Side-chain recognition between a nanobody and a rhodanese domain-containing protein

The starting design is a nanobody set against a rhodanese domain-containing protein from Pseudomonadota. All structures and outcomes here are computed predictions, untested by experiment. Residues are numbered sequentially along each chain, not by an antibody scheme.

Target: MMKCFLLVSLLAFSAGANAKPIVPVPEQIPGAQRVDAEAVIEVANKFKNLVIIDSRIPGDRKIGYIEHSISLPDAKTNCKSLAKIIPGKSAPALFYCNGVKCGRSVVATRIALQCGYTNVYWFRGGFEEWKSKEYPYLHE

Starting nanobody: EVKLVESGGGLVQPGGSLRLSCAASGSFNKFSIMGWYRQTPGKQRDLVADISLLGRTNYGDSVKGRFTISRDNTKNTVYLQMNSLKPEDTAVYYCYGLRKDNTAYWGQGTQVTVSS

Here is the predicted structure of the unmutated complex.
């Protein structure tokens, strides 16, 4: 007598339900200029109207954030929300999240490029690089 | 050891210009704020101008529109461009730097004298 025990119930529980998909983080984003922490400082001093966008979830700002950065998570980033904070398509904008494994700033940067922004910076190393280099930051 | 060294002070005629420099040895990008205070004899130090690491500026009311603060990361230096100088701008000008833990560093001061 063949016993058909289906392993389906063990596989169905489960493992995938709790796993967060890993968003691949590229080395470059075509149309954006990748910057490190030192270049963030240089760009911010070059463009007094630079908009710095924190693409992390709002709770991350309690731990720390780069001064003058505006909280706009990737999930809330679209052409309408960007137009409220970036004063024109040629205005300089810089996106960051936590670091080299964080896809949130990749998503936000790509949306900005698709909306037609032309002076876009991407800080790939994010807040982890900023903090590891001991640059000053604020927290809520 | 962090040192702040001012230069560029001197004697100038009313309506003239001066440019002050403040060079930082080490730790230049570790200051959350750098800037200038000035002091006349018998008075407290007054804010002239400051600039954040990311370039946000603040000016004292008496110097707005006449003075410009800037930073040059390649030279580890903060500049104060002083235009349309008046006799009331005569003071000792102190560079200062504020770290993220609120530790303040002061230069030794440079004299600016505006006099005919």
């Amino acid at each position: 007598m063949m016993k058909c025990f289906l392993l389906v119930s063990l596989l169905a529980f489960s493992a995938g339900a709790n796993a967060k998909p890993i968003v691949p983080v590229p080395e470059q984003i075509p149309g954006a200029q990748r910057v490190d922490a030192e270049a963030v400082i240089e760009v911010a001093n070059k463009f007094k109207n630079l908009v710095i966008i924190d693409s992390r979830i709002p709770g991350d700002r309690k731990i720390g954030y780069i001064e003058h950065s505006i909280s706009l998570p990737d999930a809330k980033t679209n052409c309408k929300s960007l137009a409220k904070i970036i004063p024109g398509k040629s205005a300089p904008a810089l996106f960051y999240c936590n670091g080299v494994k964080c896809g949130r700033s990749v998503v936000a940067t790509r949306i900005a490029l698709q909306c037609g922004y032309t002076n876009v910076y991407w800080f790939r190393g994010g807040f982890e690089e900023w903090k590891s280099k001991e640059y000053p930051y604020l927290h809520e | 050891e962090v040192k702040l060294v001012e230069s560029g002070g001197g004697l100038v005629q009313p309506g003239g210009s001066l440019r002050l420099s403040c060079a930082a040895s080490g730790s230049f990008n570790k200051f959350s704020i750098m800037g200038w205070y000035r002091q006349t004899p018998g008075k407290q130090r007054d804010l002239v101008a400051d600039i954040s690491l990311l370039g946000r500026t603040n000016y004292g009311d008496s110097v707005k529109g006449r003075f410009t603060i800037s930073r040059d990361n390649t030279k580890n230096t903060v500049y104060l461009q002083m235009n349309s100088l008046k006799p009331e701008d005569t003071a000792v000008y102190y560079c200062y730097g504020l770290r993220k833990d609120n530790t303040a560093y002061w230069g030794q001061g440079t004299q600016v004298t505006v006099s005919s």

The nanobody's CDR2 lies across target helices and loops. Its L53 touches target I41, W130, Y135 and P136 and makes a backbone hydrogen bond to N45, while its L54 meets I41, A44 and E67. Binder S52 and R56 hydrogen-bond to target E67 and H68, respectively. In CDR1, N29 rests on target I41 and Y135, K30 on E134, and S32 on P136. K100 of CDR3 also reaches P136, and framework R71 touches target N45. Every replacement is made in the binder, on the best design so far, called the template.

The first candidate combines S32N, L54I and R56L. Next to the template, it is predicted to bind far worse. It finds no reliable pose, so its contacts cannot be read. Isoleucine moves the branch point of the side chain facing target I41 and A44, and leucine at 56 cannot hydrogen-bond to H68. Either could matter, as could the change beside P136.

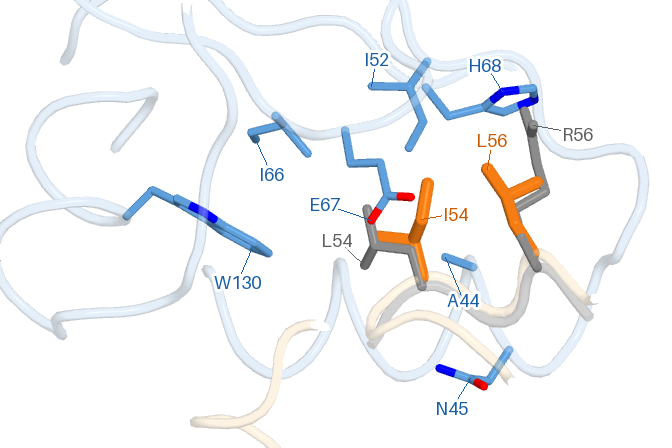
L54I and R56L near target A44, E67 and H68, with old side chains gray, new ones orange and target residues blue. The close-ups each come from a single predicted structure, whose polar contacts are dashed; the text follows the consensus of the predictions, so the two can differ.

Introduced alone, L54Y is predicted to impair binding severely. Leucine lies against target I41, A44 and E67, whereas the tyrosine variant has no dependable placement. A rigid ring with a polar tip probably suits this site less well than a compact aliphatic group.

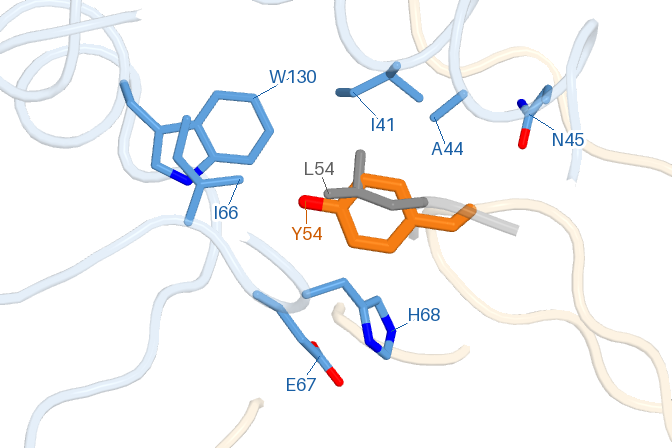
L54Y among target I41, A44, E67 and W130.

For N29R, S32K and R56G together, the computed result is a setback. R29 keeps the contacts with target I41 and Y135 and adds a salt bridge to E42, and K32 still rests on P136. Glycine at 56, however, gives up the hydrogen bond and packing with target H68, and binder K30 leaves E134. These losses may outweigh the new ion pair.

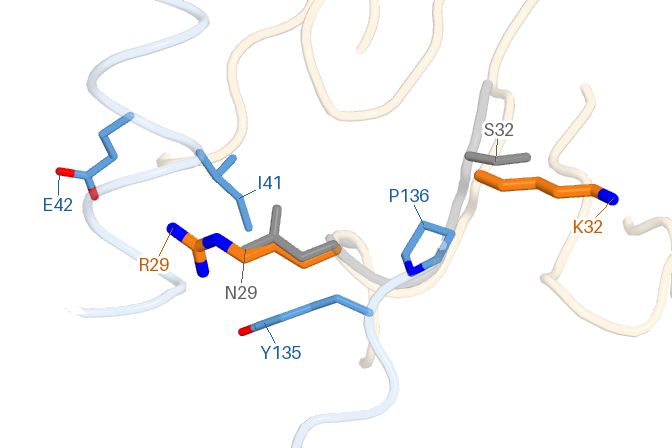
N29R and S32K beside target I41, E42, Y135 and P136.

With L54G, G55D and R56H, predicted affinity appears much lower than the template's. No convincing pose emerges. The replacements remove the leucine that covers target I41 and A44, put a charge where a flexible glycine grazes N45 and K48, and shorten the side chain that reaches H68. Their effects cannot be separated.

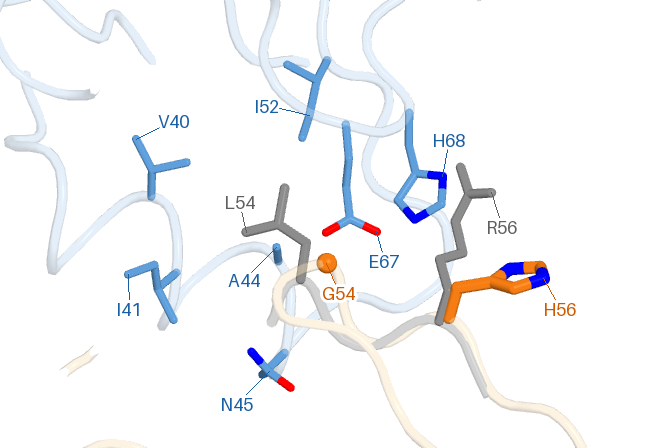
L54G and R56H, laid onto the template's pose, near target I41, A44 and H68.

Compared with the template, the variant carrying N29T and L54V is expected to bind far worse. Its position on the target is uncertain. Both original residues touch target I41, and both new ones branch close to the backbone, which may leave that hydrophobic side chain poorly covered.

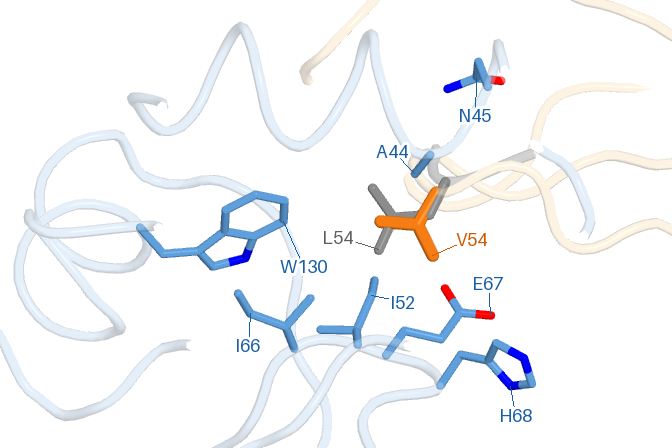
L54V near target A44, E67 and W130.

Introducing N29R and K100R improves modelled binding. R29 lies on target I41 and Y135, as asparagine does. Where lysine at 100 touches only P136, arginine also packs against target Y137 and hydrogen-bonds to its backbone. That added anchor is a plausible source of the gain, although neither replacement is tested alone. This candidate becomes the template.

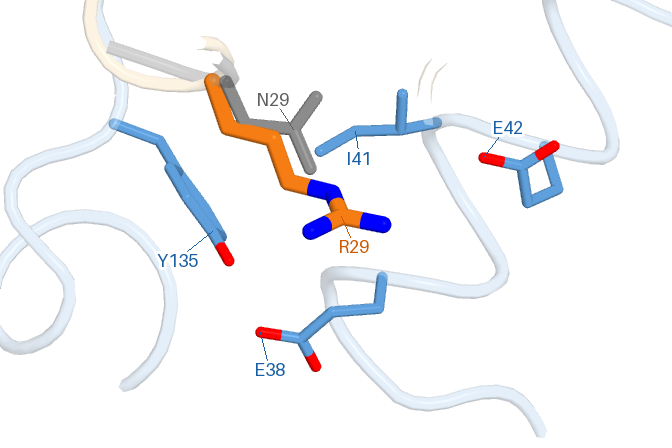
N29R with target E38, I41, E42 and Y135.

The prediction for L54F is a setback. In this template, leucine contacts target I41 and A44. Phenylalanine extends to I52, I66, E67, H68 and W130 as well, with a backbone hydrogen bond to E67, and binder S52 and R56 also engage E67. But L53 loses its backbone bond to target N45, R56 stops packing on H68, and K30 shifts from E134 to Y135. The ring seems to win its contacts by disturbing those of its neighbours.

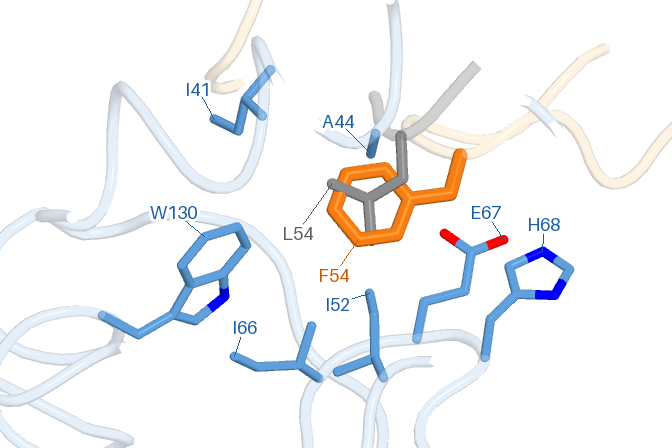
L54F amid target I41, A44, I52, I66, E67, H68 and W130.

The R100Q variant appears to have about the same predicted affinity as the template. Glutamine preserves the packing on target P136 and Y137 and the hydrogen bond to the Y137 backbone, while binder S52 gains a bond to E67. Hydrogen bonding therefore seems to matter more at 100 than positive charge. The template keeps arginine.

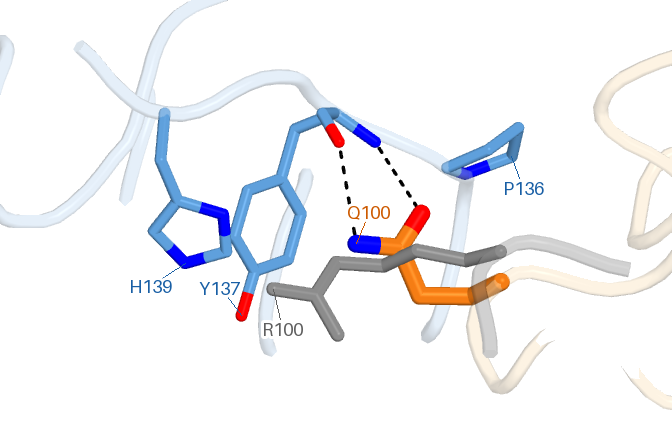
R100Q beside target P136, Y137 and H139.

Next to the template, a candidate with F31N, S32T and L54V binds far worse in the prediction. Position 31 only grazes target P136 with either residue, and threonine at 32 loosens the contact that serine has with it. Valine at 54 touches A44 and E67 but no longer I41, which binder R29 also leaves. Uncovering I41 may be the main cost, and new contacts from binder S52 to E67 and L53 to Y135 do not compensate.

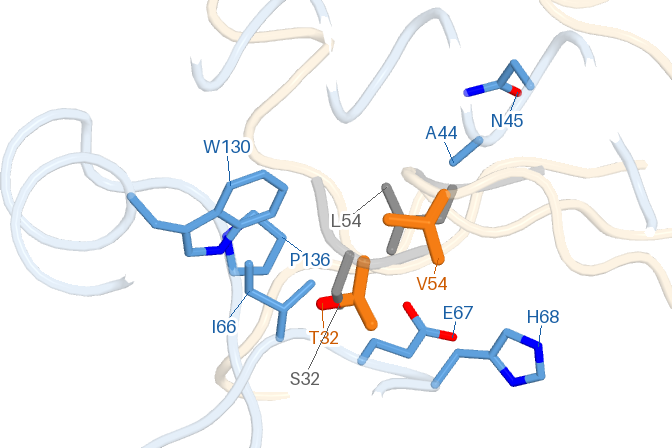
L54V and S32T near target A44, E67 and P136.

Together, K30R and L54F are predicted to weaken binding sharply. The template's K30 forms a salt bridge with target E134, but this variant has no trustworthy pose in which to check whether arginine does so. It fares worse than L54F alone, suggesting that K30R adds a cost in this combination despite conserving the charge.

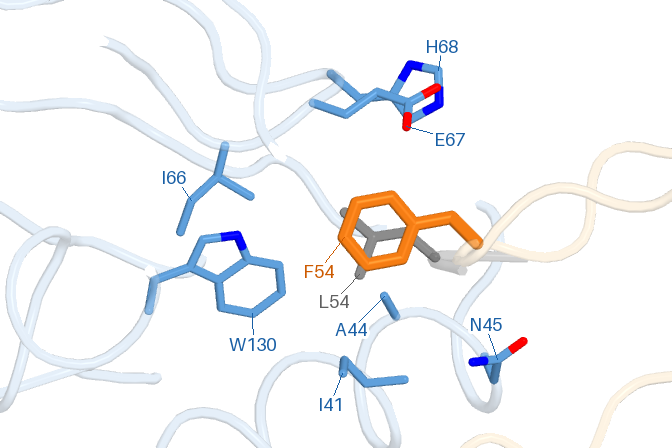
L54F near target I41, A44, H68 and W130.

The pair F31V and S52Y amounts to a large computed setback. Valine loses the faint contact of F31 with target P136. Tyrosine packs against E67, which serine only brushes in this template, and binder L54 gains W130. Meanwhile binder R29 comes off target I41 and R71 off N45, so the added bulk may tilt the nanobody away from that helix.

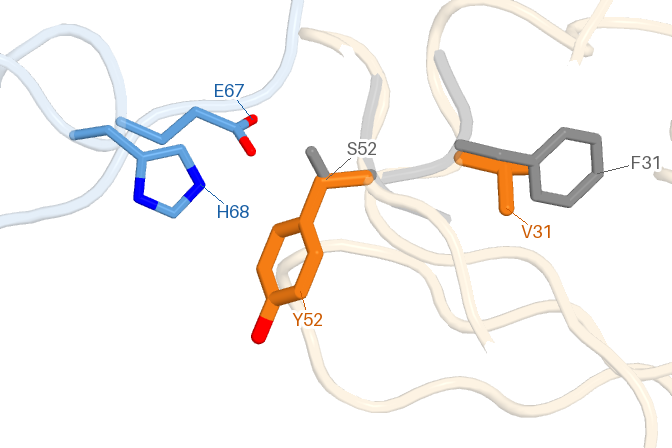
S52Y and F31V, with target E67 and H68.

With S32Y, L54H and R100I, expected affinity falls far below the template's. The complex is too uncertain to show new contacts. Histidine brings a polar ring to the site on target I41 and A44, tyrosine adds bulk by P136, and the isoleucine side chain cannot bond to the Y137 backbone. Any of these could contribute.

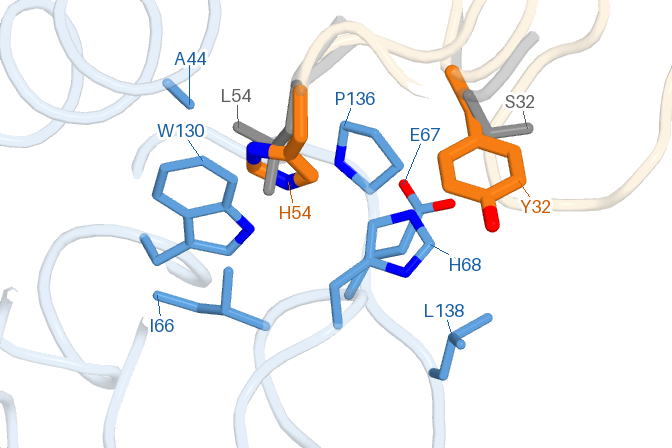
L54H and S32Y, laid onto the template's pose, near target A44, E67 and P136.

Relative to the template, the L53T and R100W variant is modelled as a far poorer binder. It settles into no clear pose. Threonine is small and polar for a position that spans target I41, W130 and P136, while tryptophan puts a rigid ring system where a flexible chain reaches Y137. The blame cannot be assigned to either.

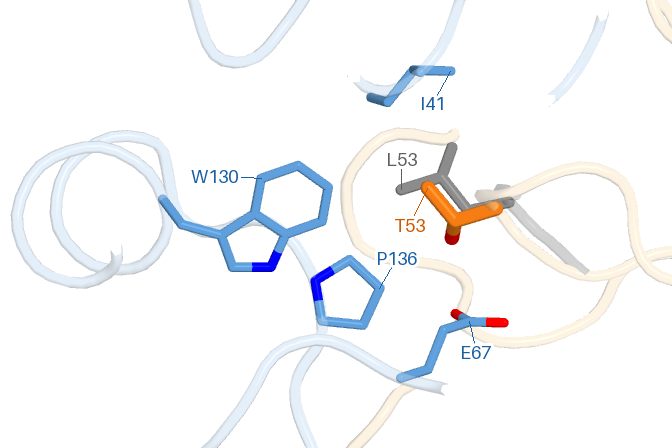
L53T facing target I41, E67, W130 and P136.

On its own, S32R improves predicted binding. Serine touches only target P136, but arginine also lies along L138 and E67 and forms a salt bridge with the latter. Its long chain and charged tip appear to suit a nonpolar surface with an acid nearby, even though binder R29 loses contact with I41. S32R is carried into the template.

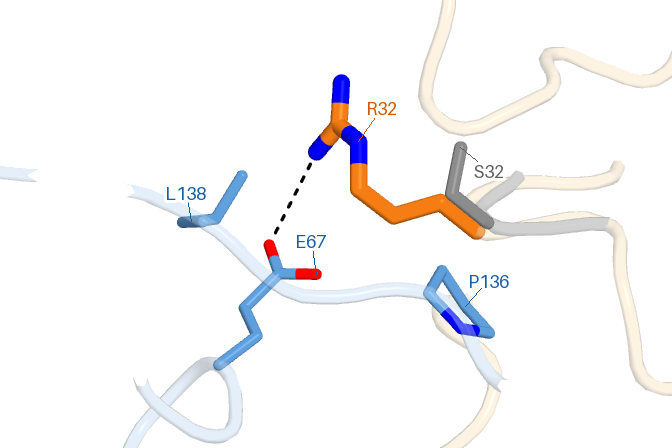
S32R with target E67, P136 and L138.

For F28I, R32A and L98K together, the computed result is an improvement. Alanine keeps only the contact with target P136, surrendering L138 and the salt bridge to E67, and neither 28 nor 98 touches the target steadily before or after. Binder R29 gains target E38 and I41, and K30 gains Y135, while hydrogen bonds from S52 to target H68 and from R56 to the target L50 backbone disappear. CDR1 may be seating differently, but the contacts do not reveal which replacement helps. All three enter the template.

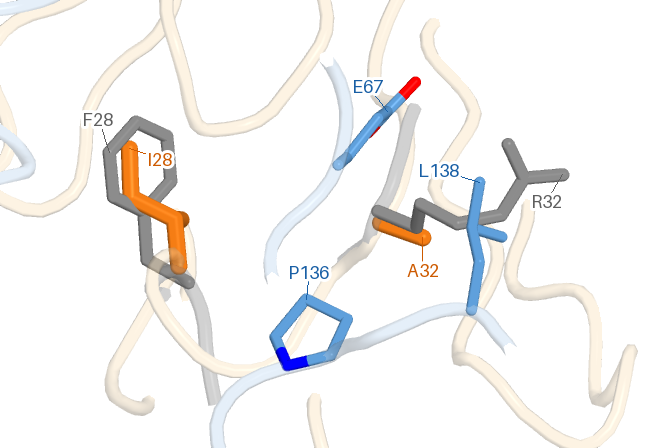
R32A and F28I, with target E67, P136 and L138.

The L53M variant's predicted affinity appears far lower than the template's. Methionine touches the same target residues as leucine, I41, W130 and P136, and the backbone bond to N45 remains. The contacts do not explain the drop, though a more flexible, unbranched chain may fill the site less snugly.

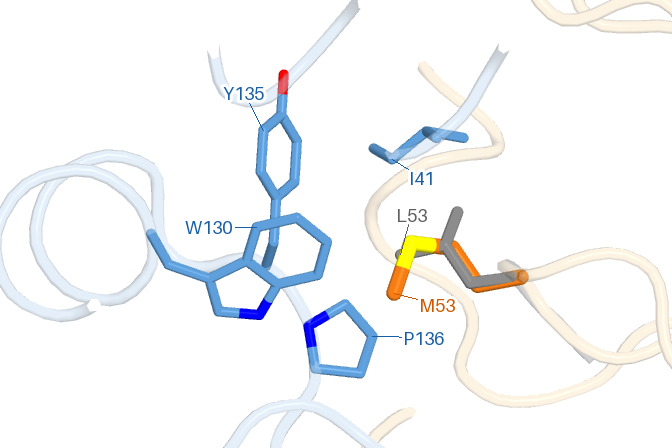
L53M against target I41, W130, Y135 and P136.

Next to the template, the G55Y and R56M variant is expected to bind about equally well. Tyrosine exchanges glycine's backbone bond to target K48 for packing on I41, A44 and N45 and a hydrogen bond to the I41 backbone. Methionine still rests on H68 but no longer hydrogen-bonds to it. Binder S52 gains target E67 and N73 gains I41, while K30 loses Y135, R71 loses N45, and the L53 backbone bond to N45 breaks. Gains and losses seem to cancel, and the template is unchanged.

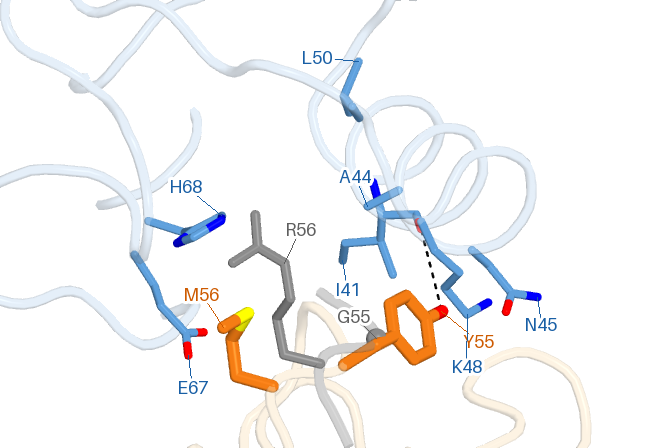
G55Y and R56M near target I41, A44, N45, K48 and H68.

Introducing R100E impairs modelled binding. Glutamate keeps target P136 but loses both the packing on Y137 and the bond to its backbone, and binder R56 loses its hydrogen bond to H68. Unlike arginine and the similarly sized glutamine, a carboxylate cannot donate a hydrogen bond, which may account for the difference. Arginine stays.

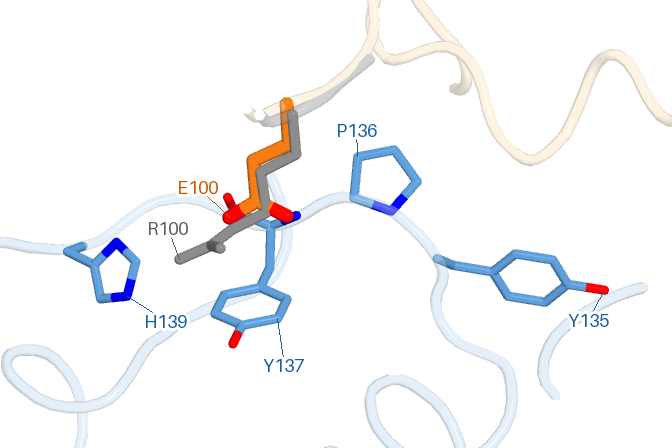
R100E beside target Y135, P136, Y137 and H139.

The best design overall carries F28I, N29R, S32A, L98K and K100R. It has a confidently modelled interface and is predicted to bind far better than the starting nanobody.

Final nanobody: EVKLVESGGGLVQPGGSLRLSCAASGSIRKFAIMGWYRQTPGKQRDLVADISLLGRTNYGDSVKGRFTISRDNTKNTVYLQMNSLKPEDTAVYYCYGKRRDNTAYWGQGTQVTVSS

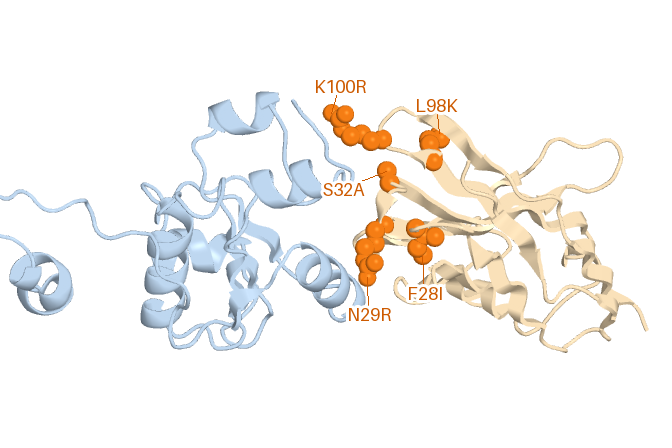
The whole final complex, with the target pale blue, the binder pale orange and side chains that differ from the start as orange spheres.

Against this target, the predictions favor leucines at binder positions 53 and 54, covering the hydrophobic surface of target I41, A44, W130 and P136. Every candidate that alters either does worse, and single replacements argue against methionine at 53 and against phenylalanine or tyrosine at 54. Binder position 100 is best served by a long hydrogen-bond donor, arginine or glutamine, that reaches the target Y137 backbone; glutamate there is to be avoided.

Around this core, the favored design has binder R29 on target E38, I41 and Y135, K30 paired with E134, and framework R71 and N73 meeting N45 and E42. Position 32, by target P136, accepts arginine or, alongside I28 and K98, alanine. Binder G55 and R56 hydrogen-bond to target K48 and H68, although tyrosine and methionine together serve about as well. Throughout, the predictions favor preserving the fit of the two leucines over adding bulk merely to touch more of the target.